# Antibody Fv replacements against Mmf1

Target, protein Mmf1 from Dothideomycetes: MIEGTVQDRTKQILQNLASVLEAAGSDMSRVIKVNIFLTDMGDFGAMNEVYDTFFTAPKPARTCVAVKSLPLGTDVEIECIASTDSPKL

Starting Fv: VH: EVQLQQSGPELVKPGASVKISCKASGYIFDIVFAHWVKQSHGKSLEWVGYTFIQNGKTGYNQKFKSKATLTLDNSSRTAYMELRSLTSEDSAVYYCVRQDYDDYNNNFIYWGQGTTLTVSS VL: DIKMTQSPSSMYASLGERVTITCKASQGLYKALSWFQQKPGKSPKTLIYRISNLMDGVPSRFSGSGSGQDYSLTISSLEYEDMGIYYCLQSLGKSLTFGAGTKLELK

The two are predicted to dock like this:
């Protein structure tokens, strides 16, 4: 990936999260918390515009923080918490 | 309503430094940027840099990196811009510009009243 | 940096006229496009955020549209108080960048 942007990486991460959620019996609409880690807060705008394409209102709670570095030298990392099933009651 | 209060106008001599403040009143989000923007008389606007209000991290326009220092007072959440080694080319109106993101991805942009800097020889 | 090309640089219009101002970005902006107005001797006032959403207190005669690289601000029926300079602003990139402005004057 010679010319990847933070937008491209954000999109790939969110697509991967969507796939993991699907495999776990969930989906993006069931996400309740998202944590976003950036190495440069100047990337927030670009990350956020891609993020907006994956979530509809009401959007999950969100924390975004700047960190010194991330694994593999990436500029963005995203994790989430989601519900998986309705109660059987 | 978000309101931004900047420090008053400055008249200074070449070679001096000034420190301009910007304090927001009202609403507080976790994702807030304080930007600084230079407007020269009759000229387009130039972005100087930002301070991320949550933790004071900064980013600069390369053009201004040797001219400006952006800081944050954590206790008051007051953003500052220091301009150094002033010349007549630094004479301008400087705006703080607050950028707020909410949980609905709204991206609100608020302008301070401006601080006029005059550098006279 | 993302370049913003705004046109026209100035224009004259009559009261009640429909006015359209355009900005072209050097790359797609998603929805990271705002419009603001500046009157002589005054600070800027944001009119529109995220392409088309009006800030509170902005009259409904203002509207925004666009996608990709091309954006427009429209005043449906010009009023005397609308005289001033209008700017577009992109907030996608690491820096904020601005159009050069459109001075709107009464004919």
């Amino acid at each position: 990936m010679i010319e990847g942007t933070v937008q491209d990486r954000t999109k790939q991460i969110l697509q991967n999260l969507a796939s993991v959620l699907e495999a776990a019996g969930s989906d993006m609409s069931r996400v309740i918390k998202v944590n976003i880690f950036l190495t440069d807060m100047g990337d927030f705008g670009a990350m956020n515009e891609v993020y907006d394409t994956f979530f509809t209102a009401p959007k999950p709670a969100r924390t975004c923080v700047a960190v010194k570095s991330l694994p593999l030298g990436t500029d963005v990392e995203i994790e989430c918490i989601a519900s998986t099933d309705s109660p059987k009651l | 309503e978000v309101q931004l209060q900047q420090s008053g106008p400055e008249l200074v001599k070449p070679g001096a430094s000034v420190k301009i403040s910007c304090k927001a009143s009202g609403y507080i989000f976790d994702i807030v940027f304080a930007h600084w923007v230079k407007q020269s008389h009759g000229k387009s606007l130039e972005w100087v840099g930002y301070t991320f209000i949550q933790n004071g991290k900064t980013g600069y326009n390369q053009k201004f990196k040797s001219k400006a220092t952006l800081t944050l007072d954590n206790s008051s959440r007051t953003a500052y811009m220091e301009l150094r080694s002033l010349t007549s080319e630094d004479s301008a109106v400087y705006y703080c510009v607050r950028q707020d993101y909410d949980d609905y991805n709204n991206n609100f942009i608020y302008w301070g009243q401006g601080t006029t800097l005059t550098v006279s020889s | 940096d993302i370049k913003m090309t705004q046109s026209p640089s100035s224009m004259y219009a009559s009261l009640g006229e429909r006015v359209t101002i355009t900005c072209k970005a050097s790359q797609g902006l998603y929805k990271a496009l705002s419009w603001f107005q500046q009157k002589p001797g005054k600070s800027p006032k944001t009119l529109i955020y995220r392409i088309s959403n009006l800030m509170d207190g902005v009259p409904s005669r203002f509207s925004g549209s666009g996608s990709g690289q091309d954006y427009s601000l429209t005043i449906s029926s010009l009023e005397y108080e609308d005289m001033g300079i209008y700017y577009c602003l992109q907030s996608l990139g690491k820096s904020l960048t601005f159009g050069a402005g459109t001075k709107l004057e009464l004919k």

Numbering is sequential along each chain. Antibody residues are labelled heavy or light, and all others belong to the target. Every structure and binding outcome here is a computer prediction, not a measurement.

The site spans a helical stretch from Met41 to Thr53, the loop and strand that follow it, and Gln7. At the start, heavy-chain side chains cover Met41 and Phe44. Light Arg50 forms salt bridges with Glu49 and Asp52, and light Lys94 with Asp40 and Asp43. Each round modifies the working design, the best so far.

## Round 1: heavy Y104W

The Fv bearing heavy Y104W is predicted to engage the target about as tightly as the starting design. In CDR-H3, the tyrosine rests against Ala57, whereas tryptophan lies against Lys59. The larger ring seems merely to trade one contact for another, and Tyr stays.

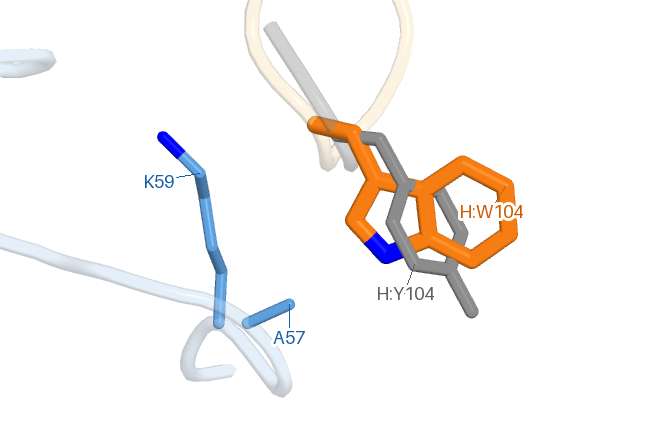
Heavy Y104W near Ala57 and Lys59, with the old side chain gray, the new one orange and target residues blue. Dashes in these pictures mark polar contacts in a single prediction; only those that persist from model to model count as bonds in the text.

## Round 2: light L92Y

The light L92Y variant's affinity is estimated to be far higher than the working design's. Tyrosine keeps this CDR-L3 leucine's contacts with Ala46 and Glu49 and its backbone hydrogen bond to Ala46. It also reaches Gln7, touching it and forming a hydrogen bond. That longer reach with a polar tip probably explains the gain, though heavy-chain contacts shift too. L92Y is carried forward.

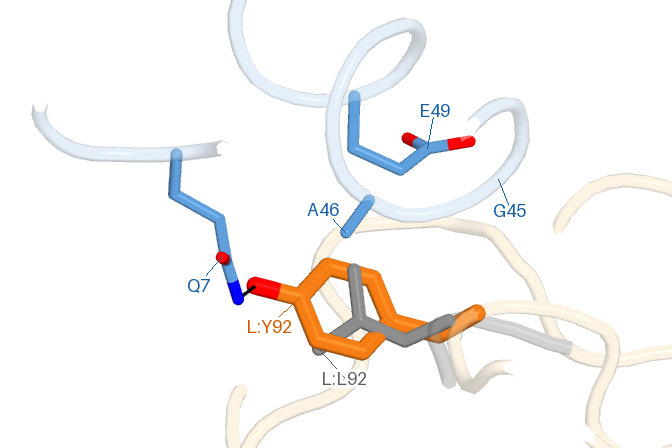
Light L92Y with Gln7, Gly45, Ala46 and Glu49.

## Round 3: heavy Y50F and light Y30R

With heavy Y50F and light Y30R, the modelled Fv looks like a better binder than the working design. In CDR-H2, phenylalanine still covers Met41 and Gly42 but gives up tyrosine's hydrogen bonds to their backbone. In CDR-L1, arginine retains contact with Glu49 and Thr53 and adds salt bridges to Glu49 and Asp52. Charge pairing is a plausible cause, but neither replacement is tested alone. Both are kept.

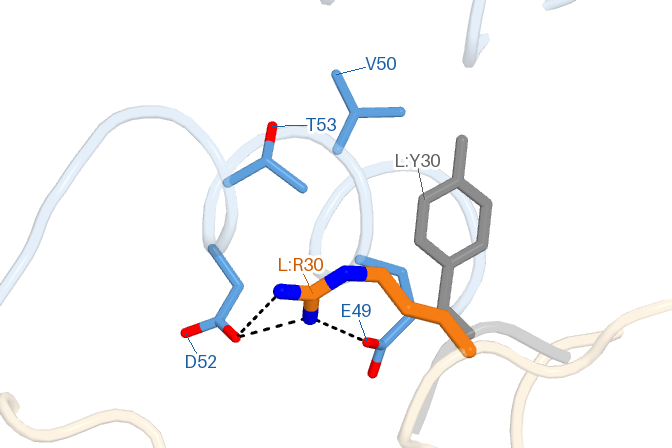
Light Y30R with Glu49, Val50, Asp52 and Thr53.

## Round 4: heavy N105Y

Computed for heavy N105Y: much weaker binding. This CDR-H3 asparagine hydrogen-bonds to Asn48, Asp52 and Arg62. Tyrosine lies against Tyr51, Asp52, Phe55, Lys59 and Arg62 but makes none of those bonds, and light Arg30 loses its salt bridge to Glu49. Added bulk appears a poor substitute for a compact polar network, so Asn stays.

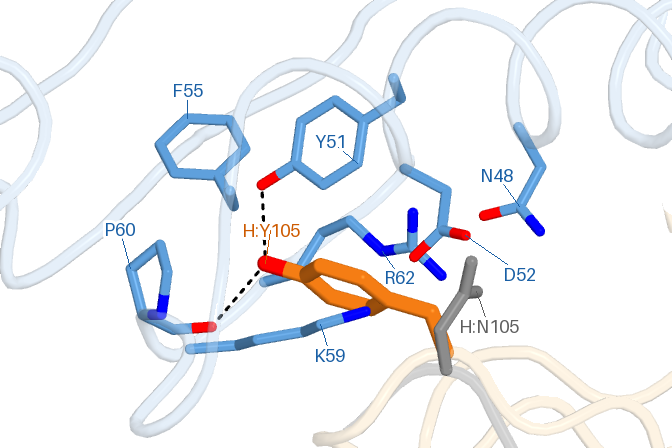
Heavy N105Y amid Asn48, Tyr51, Asp52, Phe55, Lys59 and Arg62.

## Round 5: light K94L

The Fv bearing light K94L is predicted to hold the target far less tightly than the working design. The CDR-L3 lysine pairs with Asp40 and Asp43, and the leucine variant cannot be placed reliably on the target. Losing the positive charge beside these carboxylates is the likely cause. Lys is retained.

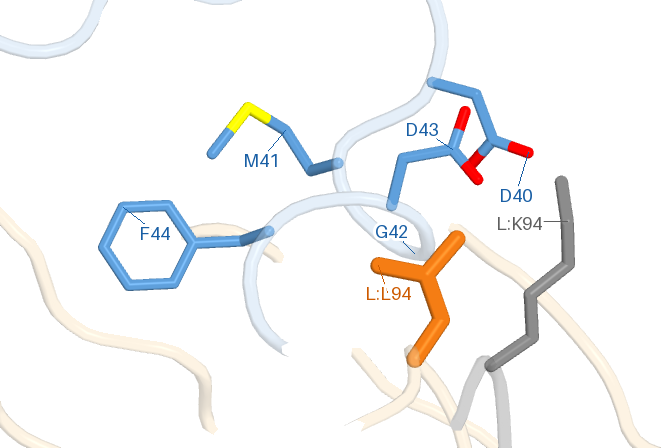
Light K94L, overlaid on the earlier design's pose, beside Asp40 through Phe44.

## Round 6: heavy F50W and light L29F

Affinity with heavy F50W and light L29F is estimated to be far below the working design's. Tryptophan covers Met41 and Gly42 as phenylalanine does, and light residue 29, in CDR-L1, only grazes Glu49 either way. Elsewhere, heavy Phe52 and heavy Asn55 lose contact with Ala66 and heavy Asp102 loses its bond to Arg62, while CDR-L1 gains bonds to Glu49. Either larger ring might shift the fit, and both are dropped.

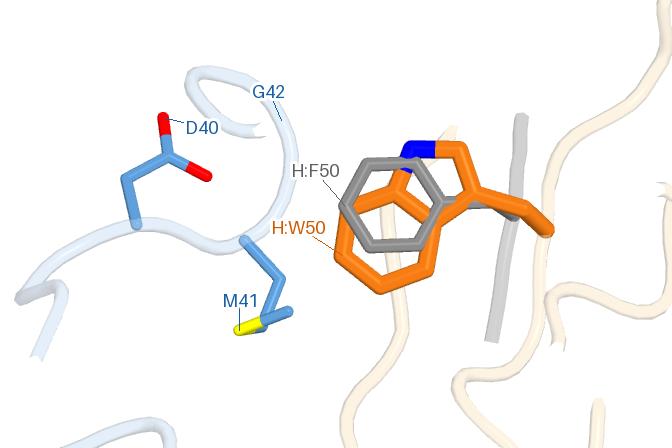
Heavy F50W with Asp40, Met41 and Gly42.

## Round 7: light K31L and Y92R

The variant with light K31L and Y92R looks, in prediction, like a much worse binder than the working design. Light Lys31 bonds to Glu49 through its backbone, and light Tyr92 spans Gln7, Ala46 and Glu49. The variant's position on the target is uncertain, leaving no new contacts to read. Losing either the ring or the charge near an acidic surface could matter. Neither replacement is kept.

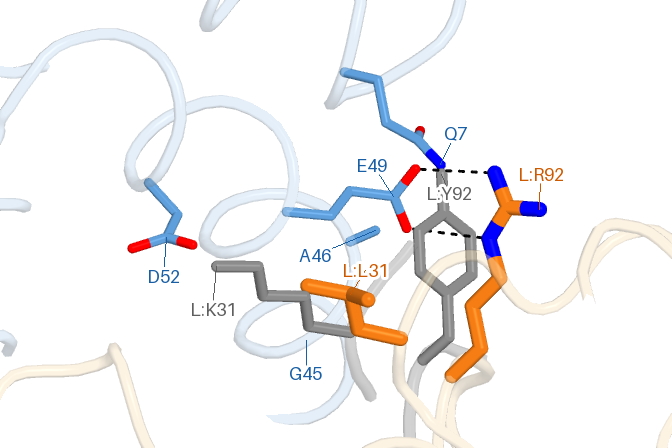
Light Y92R and K31L with Gln7, Ala46, Glu49 and Asp52.

## Round 8: heavy K57F and light A32Y

Computed for heavy K57F with light A32Y: much weaker binding. Heavy Lys57, in CDR-H2, touches Ala66 and bonds to the Val67 backbone, while light Ala32, in CDR-L1, sits against Glu49. No dependable complex emerges for the variant. Phenylalanine cannot make lysine's bond, and tyrosine may not fit alanine's space, but the effects cannot be separated. The working design stands.

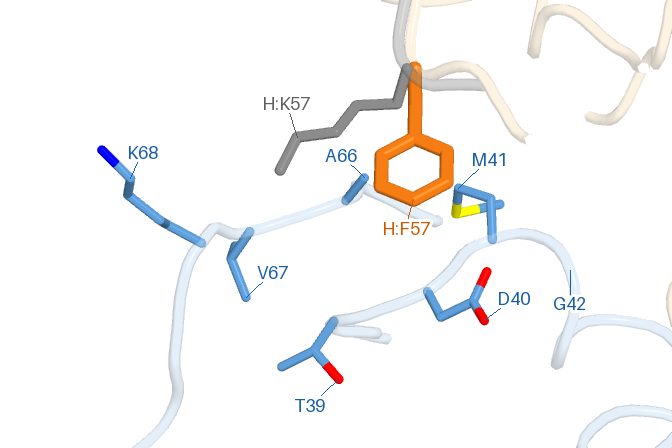
Heavy K57F near Asp40, Met41, Ala66 and Val67.

## Round 9: heavy D103Q

The Fv bearing heavy D103Q is expected to engage the target about as tightly as the working design. The CDR-H3 aspartate touches Ala61 and bonds to the Arg62 backbone, whereas glutamine only brushes Lys59 and Pro60. The aspartate's contacts therefore seem dispensable, although it stays in place.

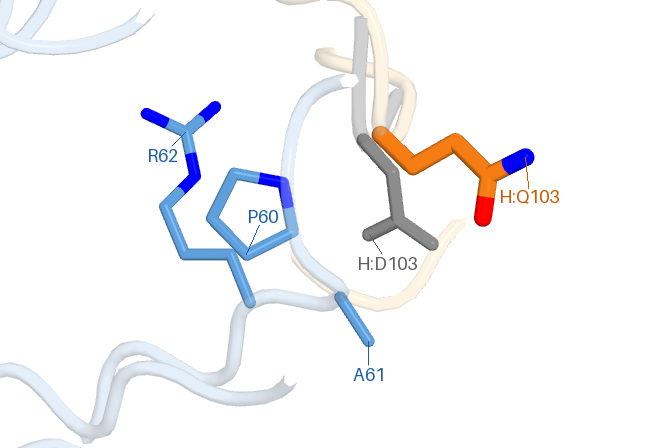
Heavy D103Q with Pro60, Ala61 and Arg62.

## Round 10: heavy N105T and light Y92R

Affinity with heavy N105T and light Y92R is estimated to be far lower than the working design's, and the model finds no trustworthy arrangement. Threonine may be too short for asparagine's bonds to Asn48, Asp52 and Arg62, and arginine removes the ring beside Gln7 and Ala46. Y92R has now featured in two unfavorable pairs, which is suggestive but does not isolate it. Both replacements are discarded.

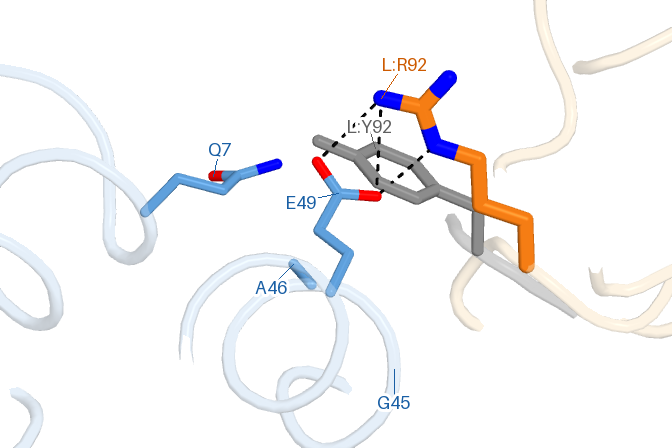
Light Y92R with Gln7, Gly45, Ala46 and Glu49.

## Round 11: heavy D103I and light K31T

Modelled with heavy D103I and light K31T, the Fv looks like a far worse binder than the working design. Isoleucine leaves Ala61 and Arg62 and only skims Lys59. Threonine keeps the backbone bond to Glu49 and adds another, but light Arg30 loses its salt bridge there, and heavy Asp102 its bond to Arg62. Since D103Q sheds the aspartate's contacts at little predicted cost, these knock-on changes may matter more. Neither replacement is adopted.

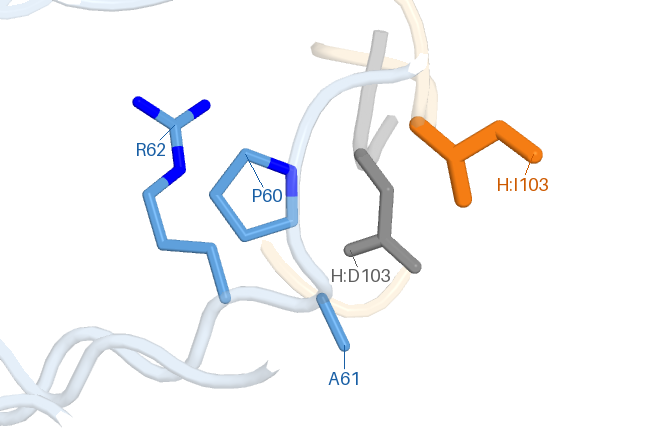
Heavy D103I with Pro60, Ala61 and Arg62.

## Round 12: heavy F33L and light L29G

Computed for heavy F33L with light L29G: much weaker binding, with no clear placement on the target. Heavy Phe33, in CDR-H1, covers Met41 and Phe44, and leucine offers less hydrophobic surface. Light Leu29 hardly meets Glu49, but glycine could loosen its loop. Either may be responsible, and both original residues stay.

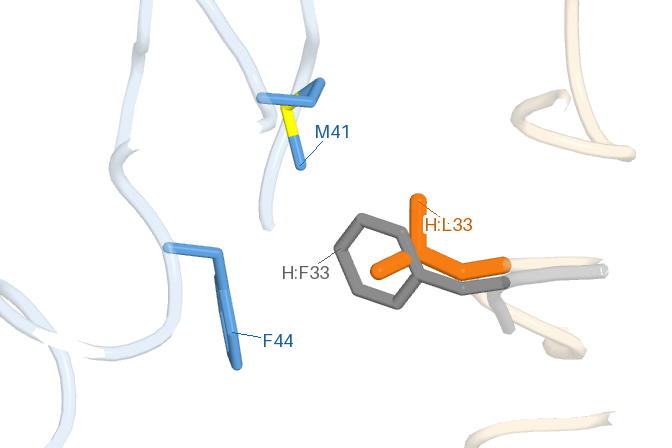
Heavy F33L, overlaid on the earlier design's pose, with Met41 and Phe44.

## Round 13: heavy Y104D

The Fv bearing heavy Y104D is predicted to engage the target more tightly than the working design. The tyrosine by now makes only glancing contact with Lys59, whereas aspartate hydrogen-bonds to that residue's backbone. Given the neutral tryptophan result, this position seems to gain more from a short polar group than from a bigger ring. Y104D is carried forward.

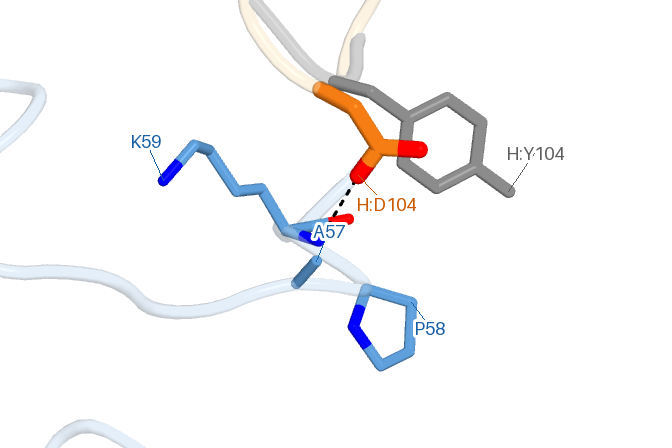
Heavy Y104D with Ala57, Pro58 and Lys59.

## Round 14: heavy K57R and Y101S

Affinity with heavy K57R and Y101S is estimated to fall far below the working design's. Heavy Lys57 touches Ala66, and heavy Tyr101, in CDR-H3, lies against Phe44. The variant's binding mode is unresolved. Arginine preserves the charge while serine removes an aromatic contact, making Y101S the likelier but unproven cause. Neither is kept.

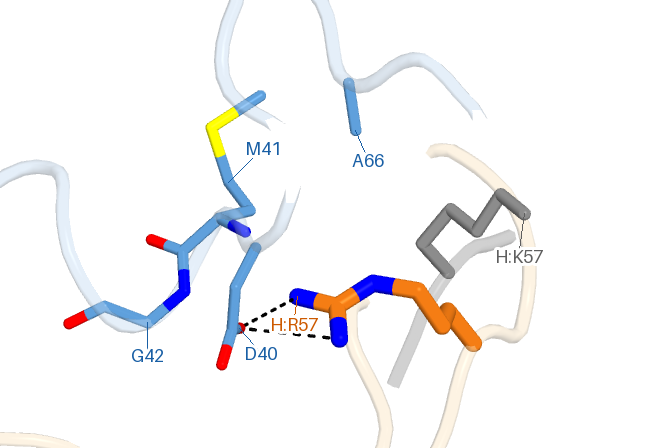
Heavy K57R near Asp40, Met41, Gly42 and Ala66.

## Round 15: heavy D30S

In the model, the heavy D30S variant looks like neither a better nor a worse binder than the working design. The CDR-H1 aspartate just reaches Thr63, and serine has similarly faint contact with Arg62 and Thr63. The position appears peripheral, and Asp remains.

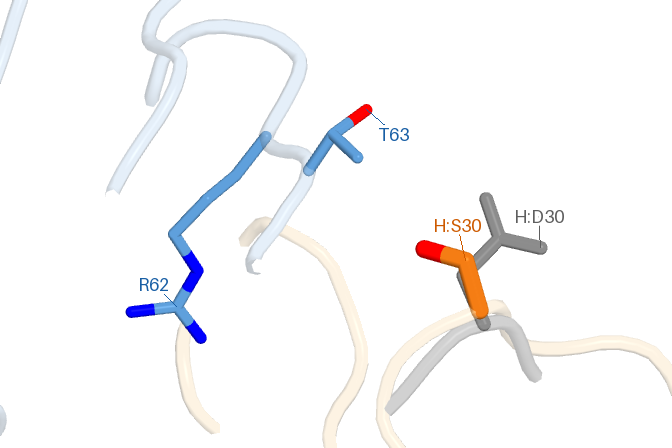
Heavy D30S with Arg62 and Thr63.

## The resulting design

The best design, from round 13, carries heavy Y50F and Y104D with light Y30R and L92Y. Its interface is modelled with confidence, and its predicted binding is far stronger than the starting Fv's.

Final Fv: VH: EVQLQQSGPELVKPGASVKISCKASGYIFDIVFAHWVKQSHGKSLEWVGFTFIQNGKTGYNQKFKSKATLTLDNSSRTAYMELRSLTSEDSAVYYCVRQDYDDDNNNFIYWGQGTTLTVSS VL: DIKMTQSPSSMYASLGERVTITCKASQGLRKALSWFQQKPGKSPKTLIYRISNLMDGVPSRFSGSGSGQDYSLTISSLEYEDMGIYYCLQSYGKSLTFGAGTKLELK

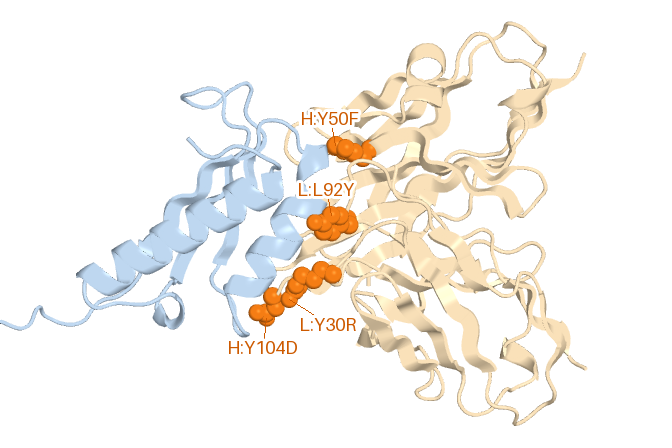
The final complex, with the target pale blue, the Fv pale orange and side chains that differ from the start as orange spheres.

## What the target wants

The predictions favor positive charge opposite the target's acidic residues: light Lys94 at Asp40 and Asp43, and light Arg30 and light Arg50 at Glu49 and Asp52. They also favor tyrosine at light 92, reaching Gln7, and compact polar side chains in CDR-H3, with heavy Asp104 at the Lys59 backbone and heavy Asn105 among Asn48, Asp52 and Arg62. Rings at heavy 33, 50, 52 and 101 cover Met41 and Phe44 and seem worth keeping, though none is varied alone.

The clearest things to avoid are a hydrophobic residue in place of light Lys94 and a bulky ring at heavy 105. Larger rings at heavy 50 or light 29 and 32, arginine at light 92 and loss of the lysines at light 31 or heavy 57 are disfavored only in pairs, so those cautions are less certain. Heavy 30 and 103 each tolerate the polar replacement tried.